Mutating a minibinder against L-2-amino-thiazoline-4-carboxylic acid hydrolase from Atopobiaceae

Target sequence: MADQTTNQIESLDEEGFRTSLGIEEARDERAGCAEWLWYLGRKWLAEEKGDGPLHQAIRQSGYDAAHGRYAGVKTTREFAKAFTAEPSRSVLKLKTLELTDDTFEVEFNECPLVTAWRELGATPEEVVKLCDIAMEEDRGAIEEIGTLNYELKETIAEGSHHCIVRITAKQQEAQA

Starting binder: MKKELLEEARKLKKELVKKIEELMDSDDEDADEKIIKSIRQIKAVYAYAYHGIGWKDYLEELFQ

Folding the sequences together gives this model.
Amino acid sequence: MADQTTNQIESLDEEGFRTSLGIEEARDERAGCAEWLWYLGRKWLAEEKGDGPLHQAIRQSGYDAAHGRYAGVKTTREFAKAFTAEPSRSVLKLKTLELTDDTFEVEFNECPLVTAWRELGATPEEVVKLCDIAMEEDRGAIEEIGTLNYELKETIAEGSHHCIVRITAKQQEAQA
Amino acid sequence: MKKELLEEARKLKKELVKKIEELMDSDDEDADEKIIKSIRQIKAVYAYAYHGIGWKDYLEELFQ
């Protein structure tokens, strides 16, 4: 019996394997995670600091995203709309926890990157570092947009059941 | 049109990953900066393939 409806790729089980519409995209994302882990992690990860070249590269990719994916975004509601658009909503199983003019808080119910890193044999410490590097894209995008604040409250990499990101409007601190 | 863009993006991504691999093993004084730019290029190419035209002008600038 074919497993056409499963998004969990059983790429390691070739008998009876048949996936839904998302199989190529899911495999590409996994392969990309594997490539990042092996090429960048093997050389820099043990010595990588918060301002190291891996962090810088992903932070700058966030600046790039502010001018593409998030072009014109200024408010929490505008950011939330762009952030939770497909395919991200489905891939990360995003659940909006709060959405107001001042706050956007979102829960990631899955982190395919963490899953892939663990399957490739990354240690718990390496997974935490890789997750921190990956979140630099969000930090960079928020920084470049310029009107919002970014907070990473919880991560699956550090043992939580979810990742939780909180975005707030900058004016909230001044006059709430 | 998106399928052709995705195929092109995947090919370019493979080339950039290979370039990063070579830079990581090099003694080039500018290797880190070149790796950073290559990573930005990978991310931008993927975003262009998925998000469309809004990225095209930016992508061309990034590859200057």

All structures and binding effects here were computed, not measured.

The first variant changed Y to H at binder position 48 and I to V at 53, where neither residue had a steady target contact. Introducing both gave tighter predicted binding, making this the running best. The histidine stayed unengaged, while the valine settled against target G68 and R69, displacing the binder's W55. A compact side chain may suit that patch.

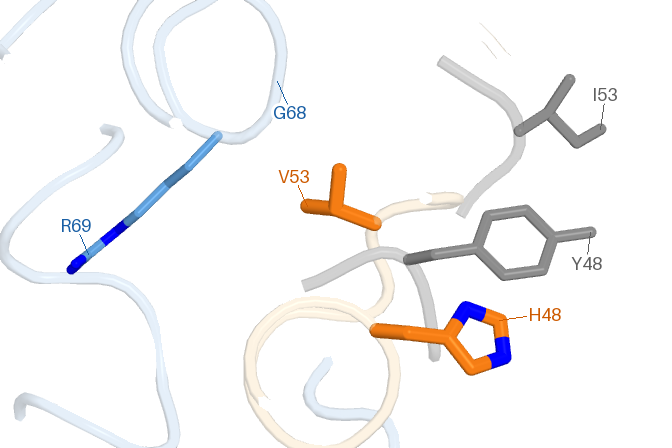
Y to H at 48 and I to V at 53 with target G68 and R69 (old side chains gray, new orange, target blue). These views use one predicted model apiece and draw its polar contacts as dashes; the text follows the consensus of the predictions, so the two can differ.

Next came Y to N at position 50, Y to E at 58 and L to F at 59. The first tyrosine had touched target A26, R30, P87 and S88, the second H67 and G68, and the leucine D64. The modelled association was weaker than in the running best. The binder shifted, asparagine only grazed the target and glutamate lost contact, though phenylalanine kept D64. Losing the broad tyrosine rings probably hurt.

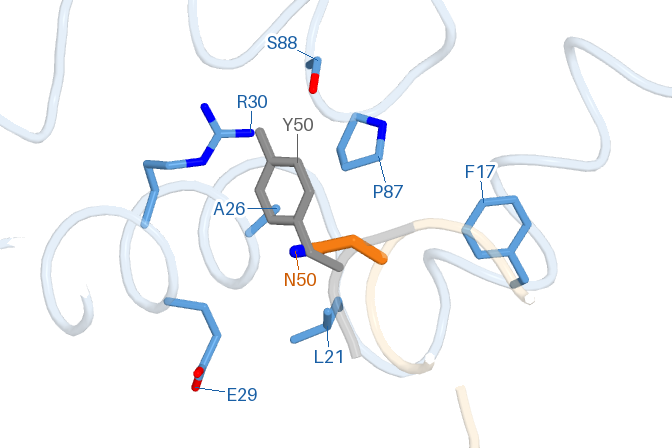
Y to N at 50, with target A26, R30, P87 and S88.

Another variant combined K to M at position 13, E to D at 21 and I to L at 35. The lysine had brushed target E29, G32 and W36, the glutamate had hydrogen-bonded to Y39, and the isoleucine had touched W44. Judging by the prediction, it may well bind far less tightly. Methionine made no steady contact, aspartate kept the hydrogen bond and leucine added L40. These modest changes hardly explain the drop.

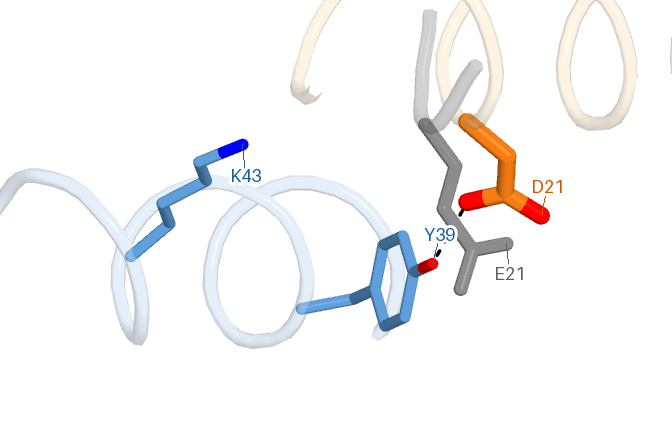
E to D at 21, with target Y39 and K43.

K to Q at position 43 came with H to F at 51 and L to F at 59. The lysine had formed a salt bridge with target E137, the histidine had hydrogen-bonded to R69, and the leucine had touched D64. Predicted binding held steady, and the running best stayed. Both polar links vanished but the packing survived, suggesting that neither was indispensable.

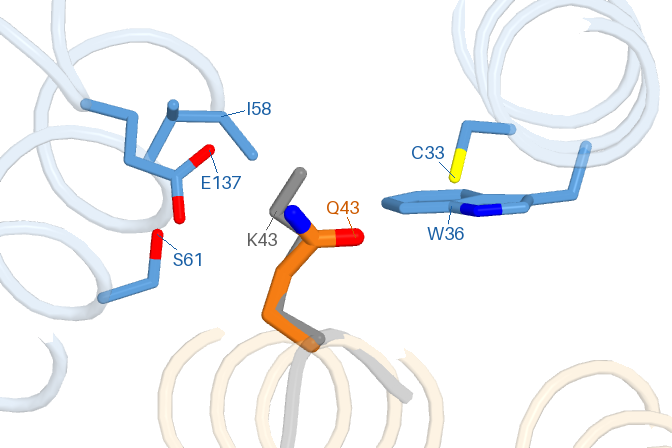
K to Q at 43, with target W36, S61 and E137.

Then came Y to E at position 46, which had touched target E29, R30 and C33, and H to Y at 51, beside R69. The computed association was stronger, and this became the running best. Glutamate hydrogen-bonded to target W36, plausibly through the indole NH. The new tyrosine hydrogen-bonded to both R30 and R69, which phenylalanine's side chain cannot do. Either mutation could have helped.

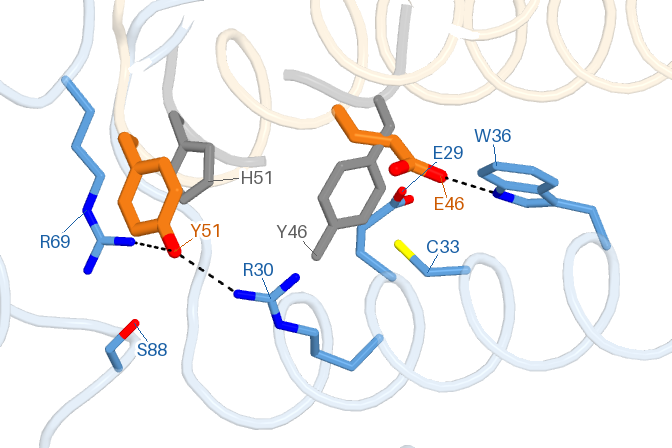
Y to E at 46 and H to Y at 51, with target R30, W36 and R69.

E to K at position 21, the hydrogen-bond partner of target Y39, was paired with F to G at 63, which had rested on T6, I9 and E10. This variant was predicted to bind far less tightly. Lysine touched Y39 without the hydrogen bond, glycine lost contact, and the binder moved. Glycine both removes a hydrophobic surface and tends to destabilize helices, which may have contributed.

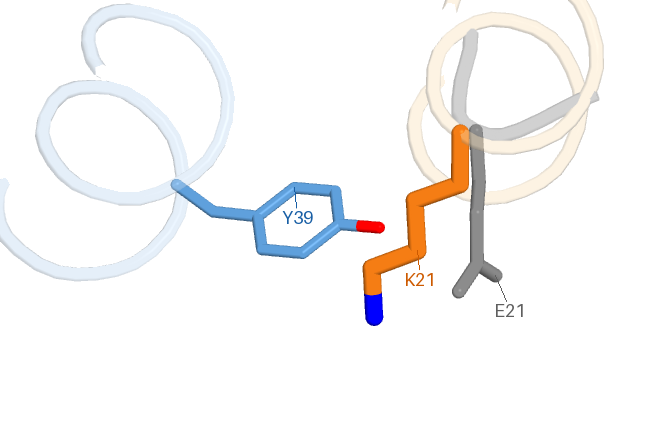
E to K at 21 with target Y39, the old binder overlaid on the new pose.

The next mutations were I to F at position 39, Y to V at 50 and Y to N at 58. The old residues had touched, respectively, target W36 and A57; A26, R30 and P87; and D64, H67 and G68. Introducing them loosened predicted binding greatly. The binder shifted: phenylalanine also reached L40 and L54, valine kept P87 but left A26 and R30, and asparagine hydrogen-bonded to the H67 backbone. New contacts apparently could not replace the tyrosines' packing.

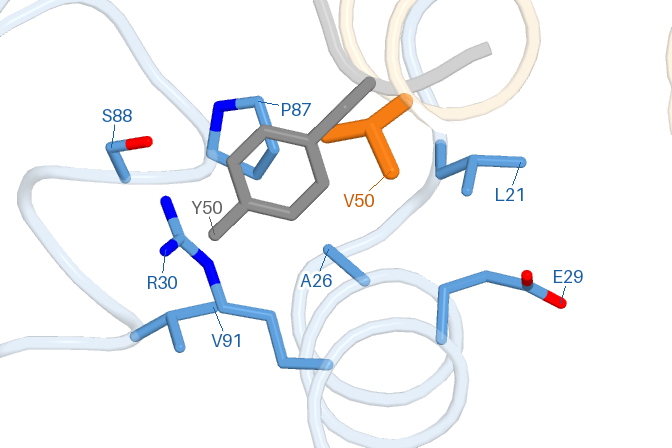
Y to V at 50, with target L21, A26, E29, R30 and P87.

I to H at position 20, against target L40, accompanied K to R at 43, which had touched W36 and S61 and paired with E137. The modelled association was much weaker. Arginine kept the salt bridge but left W36, and the binder moved. Histidine still met L40, though a polar ring probably suits that nonpolar neighbor poorly.

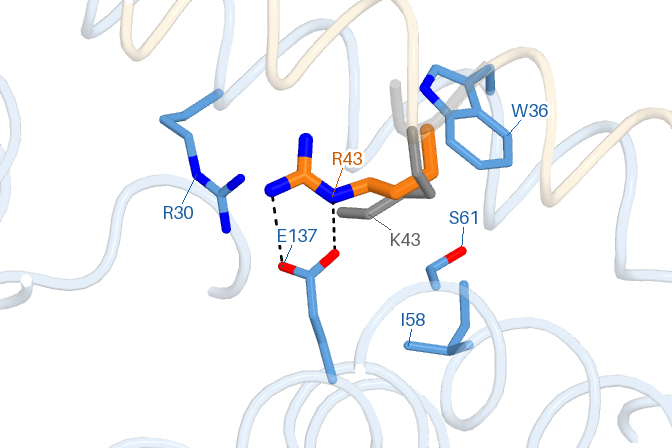
K to R at 43, with target R30, W36, S61 and E137.

K to S at position 2 came with L to N at 16. The lysine had engaged target T19, S20, L21 and E25, and the leucine T5 and I9. The variant was expected to bind less tightly. Neither replacement held a steady contact, and the pose changed, perhaps because short polar side chains could not reach or cover the same surfaces.

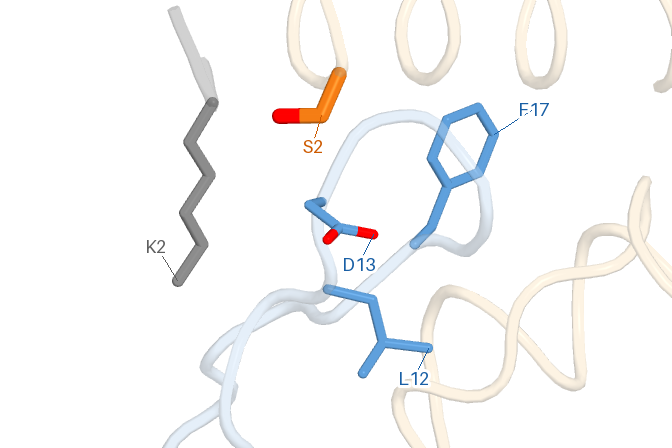
K to S at 2 with target L12, D13 and F17, the old binder overlaid on the new pose.

Next were Q to D at position 41, which had hydrogen-bonded to target T6 and touched I9, and E to W at 46, the hydrogen-bond partner of W36. Together they gave far looser predicted binding. Aspartate lost contact, tryptophan lay against E29, R30 and C33, and the binder shifted. Losing both hydrogen bonds while adding bulk is a plausible cause.

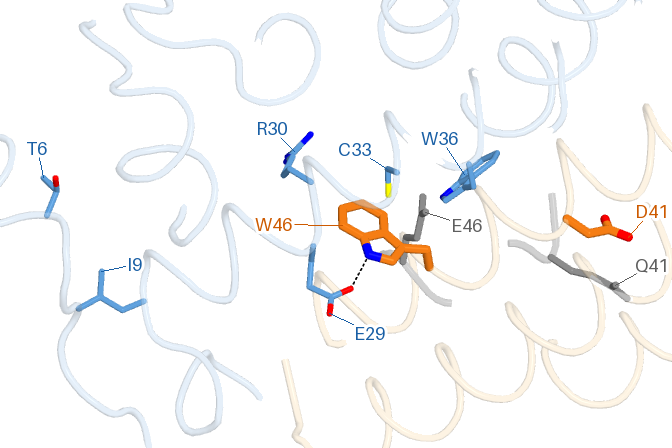
Q to D at 41 and E to W at 46, with target T6, I9, C33 and W36.

L to K at position 6, against target F17, L21 and E29, was combined with L to I at 59, against D64. The computed association was about as strong as in the running best, which stayed. Isoleucine kept D64, and the new lysine took over the E25 salt bridge from the binder's K2, possibly offsetting the lost packing.

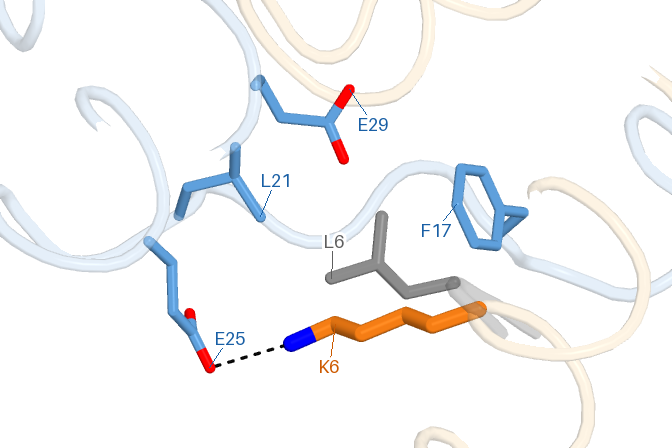
L to K at 6, with target F17, L21, E25 and E29.

Then came K to I at position 13, I to V at 35 and A to I at 49. The lysine had paired with target E29, the isoleucine now lacked a steady contact, and the alanine had touched F17. This variant was predicted to bind more tightly and became the running best. Position 13 only brushed W36, but valine nestled against W44 and P53, while position 49 met E29 and made a backbone hydrogen bond to T19. Better packing may have outweighed the lost salt bridge.

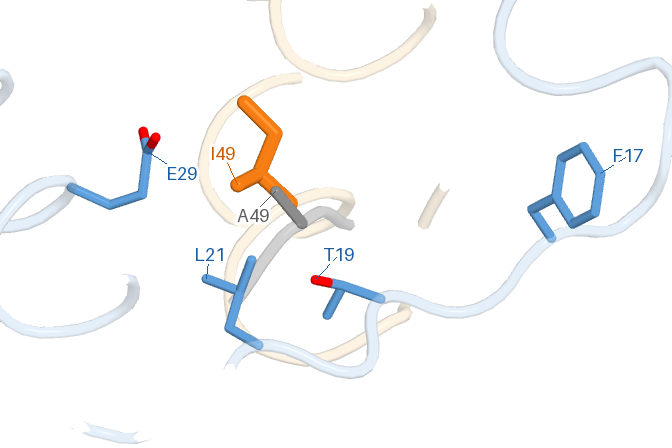
A to I at 49, with target F17, T19 and E29.

V to I at position 35, against target W44 and P53, was tried with Y to L at 58, against D64, H67 and G68. Predicted binding loosened. Isoleucine kept only W44 and leucine only D64, so both seemed to fit their sites less completely.

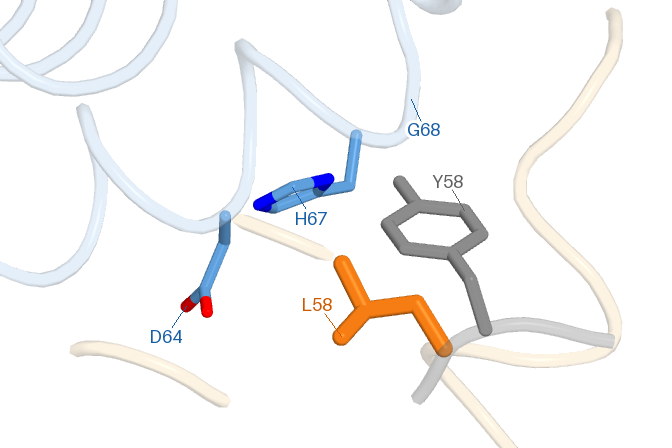
Y to L at 58, with target D64, H67 and G68.

M to Q at position 24 came with R to H at 40. The methionine had lain against target K43 and W44, and the arginine had formed a salt bridge with D64. The modelled association was much weaker. Glutamine kept W44 and hydrogen-bonded to the L40 backbone, while histidine hydrogen-bonded to D64. These bonds were probably poor substitutes for nonpolar packing and a charge pair.

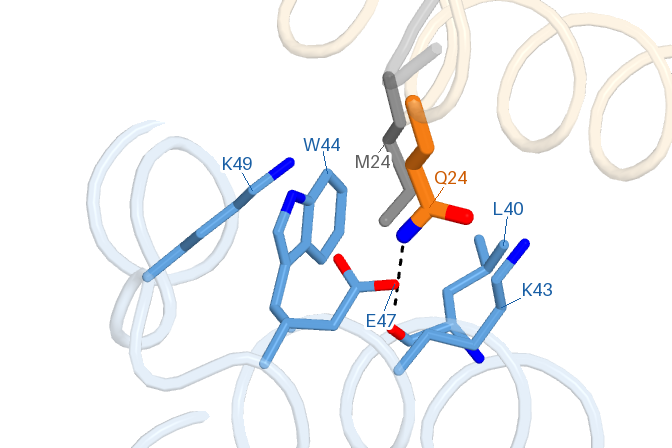
M to Q at 24, with target L40, K43 and W44.

I to T at position 36, on target P53, Q56 and A57, was paired with V to Q at 53, on G68 and R69. This variant may well bind less tightly, going by the prediction. Threonine touched A57 and Q60 instead, and glutamine left its patch to graze L12 and F17. Both sites seemed to prefer nonpolar side chains.

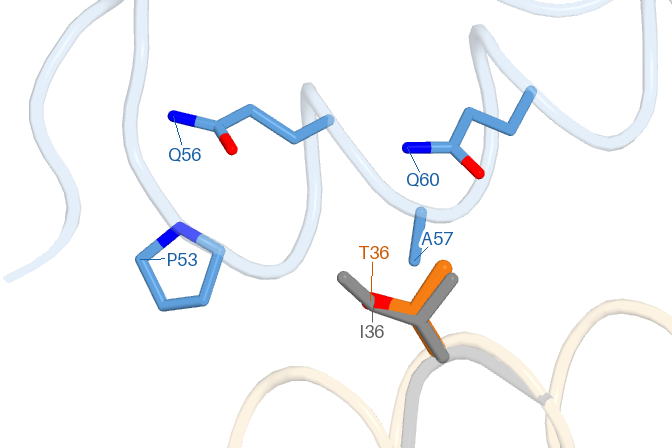
I to T at 36, with target P53, Q56, A57 and Q60.

R to Y at position 10, the salt-bridge partner of target E29, accompanied L to K at 59, against D64. Predicted binding stayed level, leaving the running best unchanged. Tyrosine rested on E29, and lysine hardly reached D64 despite its opposite charge. Both positions appeared tolerant.

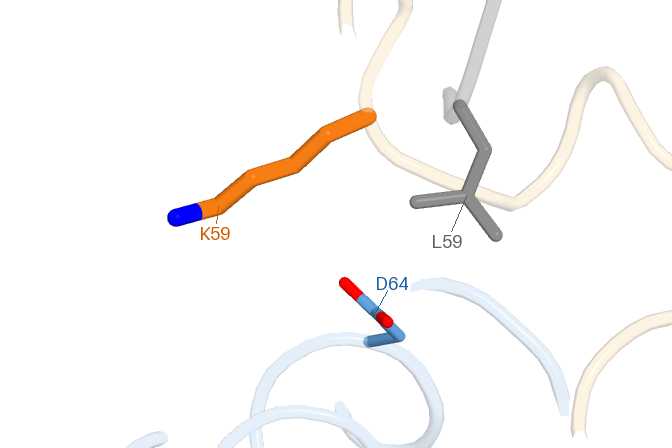
L to K at 59, with target D64.

I to E at position 42, against target W36, came with Y to H at 58, against D64, H67 and G68. The computed association was much weaker. Histidine lost D64, while glutamate stayed on W36 and hydrogen-bonded to it. Partly burying a charge there may have cost more than that bond returned.

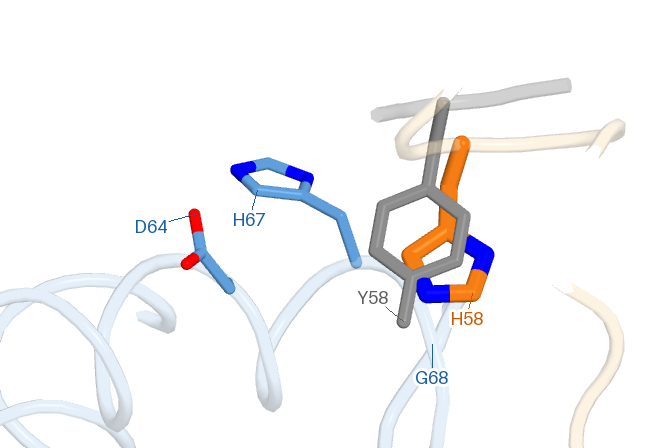
Y to H at 58, with target D64, H67 and G68.

V to I at position 35 and Y to L at 58 returned alongside G to D at 54. The valine had touched target W44 and P53, the tyrosine D64, H67 and G68, and the glycine had grazed D13. The variant was expected to bind less tightly. The binder shifted, isoleucine only brushed W44, leucine kept just D64, and aspartate found no partner. The first two mutations had already lost together, so aspartate need not be to blame.

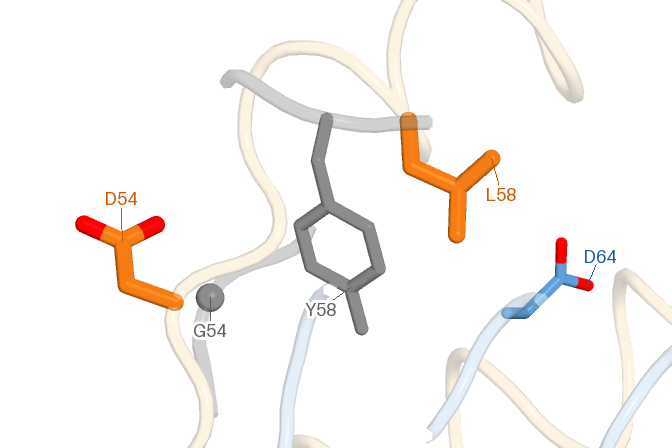
Y to L at 58 and G to D at 54 with target D64, the old binder overlaid on the new pose.

The best design carried Y to H at 48, I to V at 53, Y to E at 46, H to Y at 51, K to I at 13, I to V at 35 and A to I at 49. It was predicted to bind far better than the start, with a confidently modelled interface.

Final binder: MKKELLEEARKLIKELVKKIEELMDSDDEDADEKVIKSIRQIKAVEAHIYYGVGWKDYLEELFQ

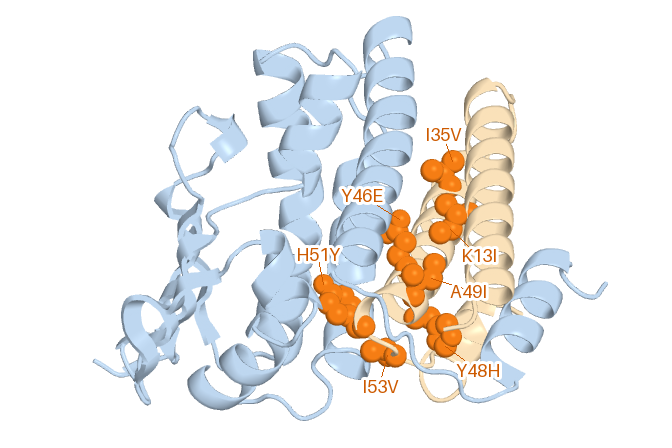
The final complex, with the target pale blue, the binder pale orange and mutated side chains as orange spheres.

Since mutations always came in groups, single-position preferences are inferences. The predictions favor nonpolar side chains at binder positions 20, 24, 36, 39 and 42, covering target W36, L40, W44, P53 and A57, with compact valines at 35 and 53. They favor aromatic rings at 50, 58 and 63, against target P87, H67 and I9 respectively. The preferred polar links were glutamates at 21 and 46 to target Y39 and W36, arginine at 40 to D64, and tyrosine at 51 to R69. Positions 6, 10 and 59 looked flexible. The predictions argue against putting polar residues into the nonpolar patch, adding bulk at 46, or replacing the tyrosines at 50 and 58 with smaller side chains, since every variant that did so lost ground.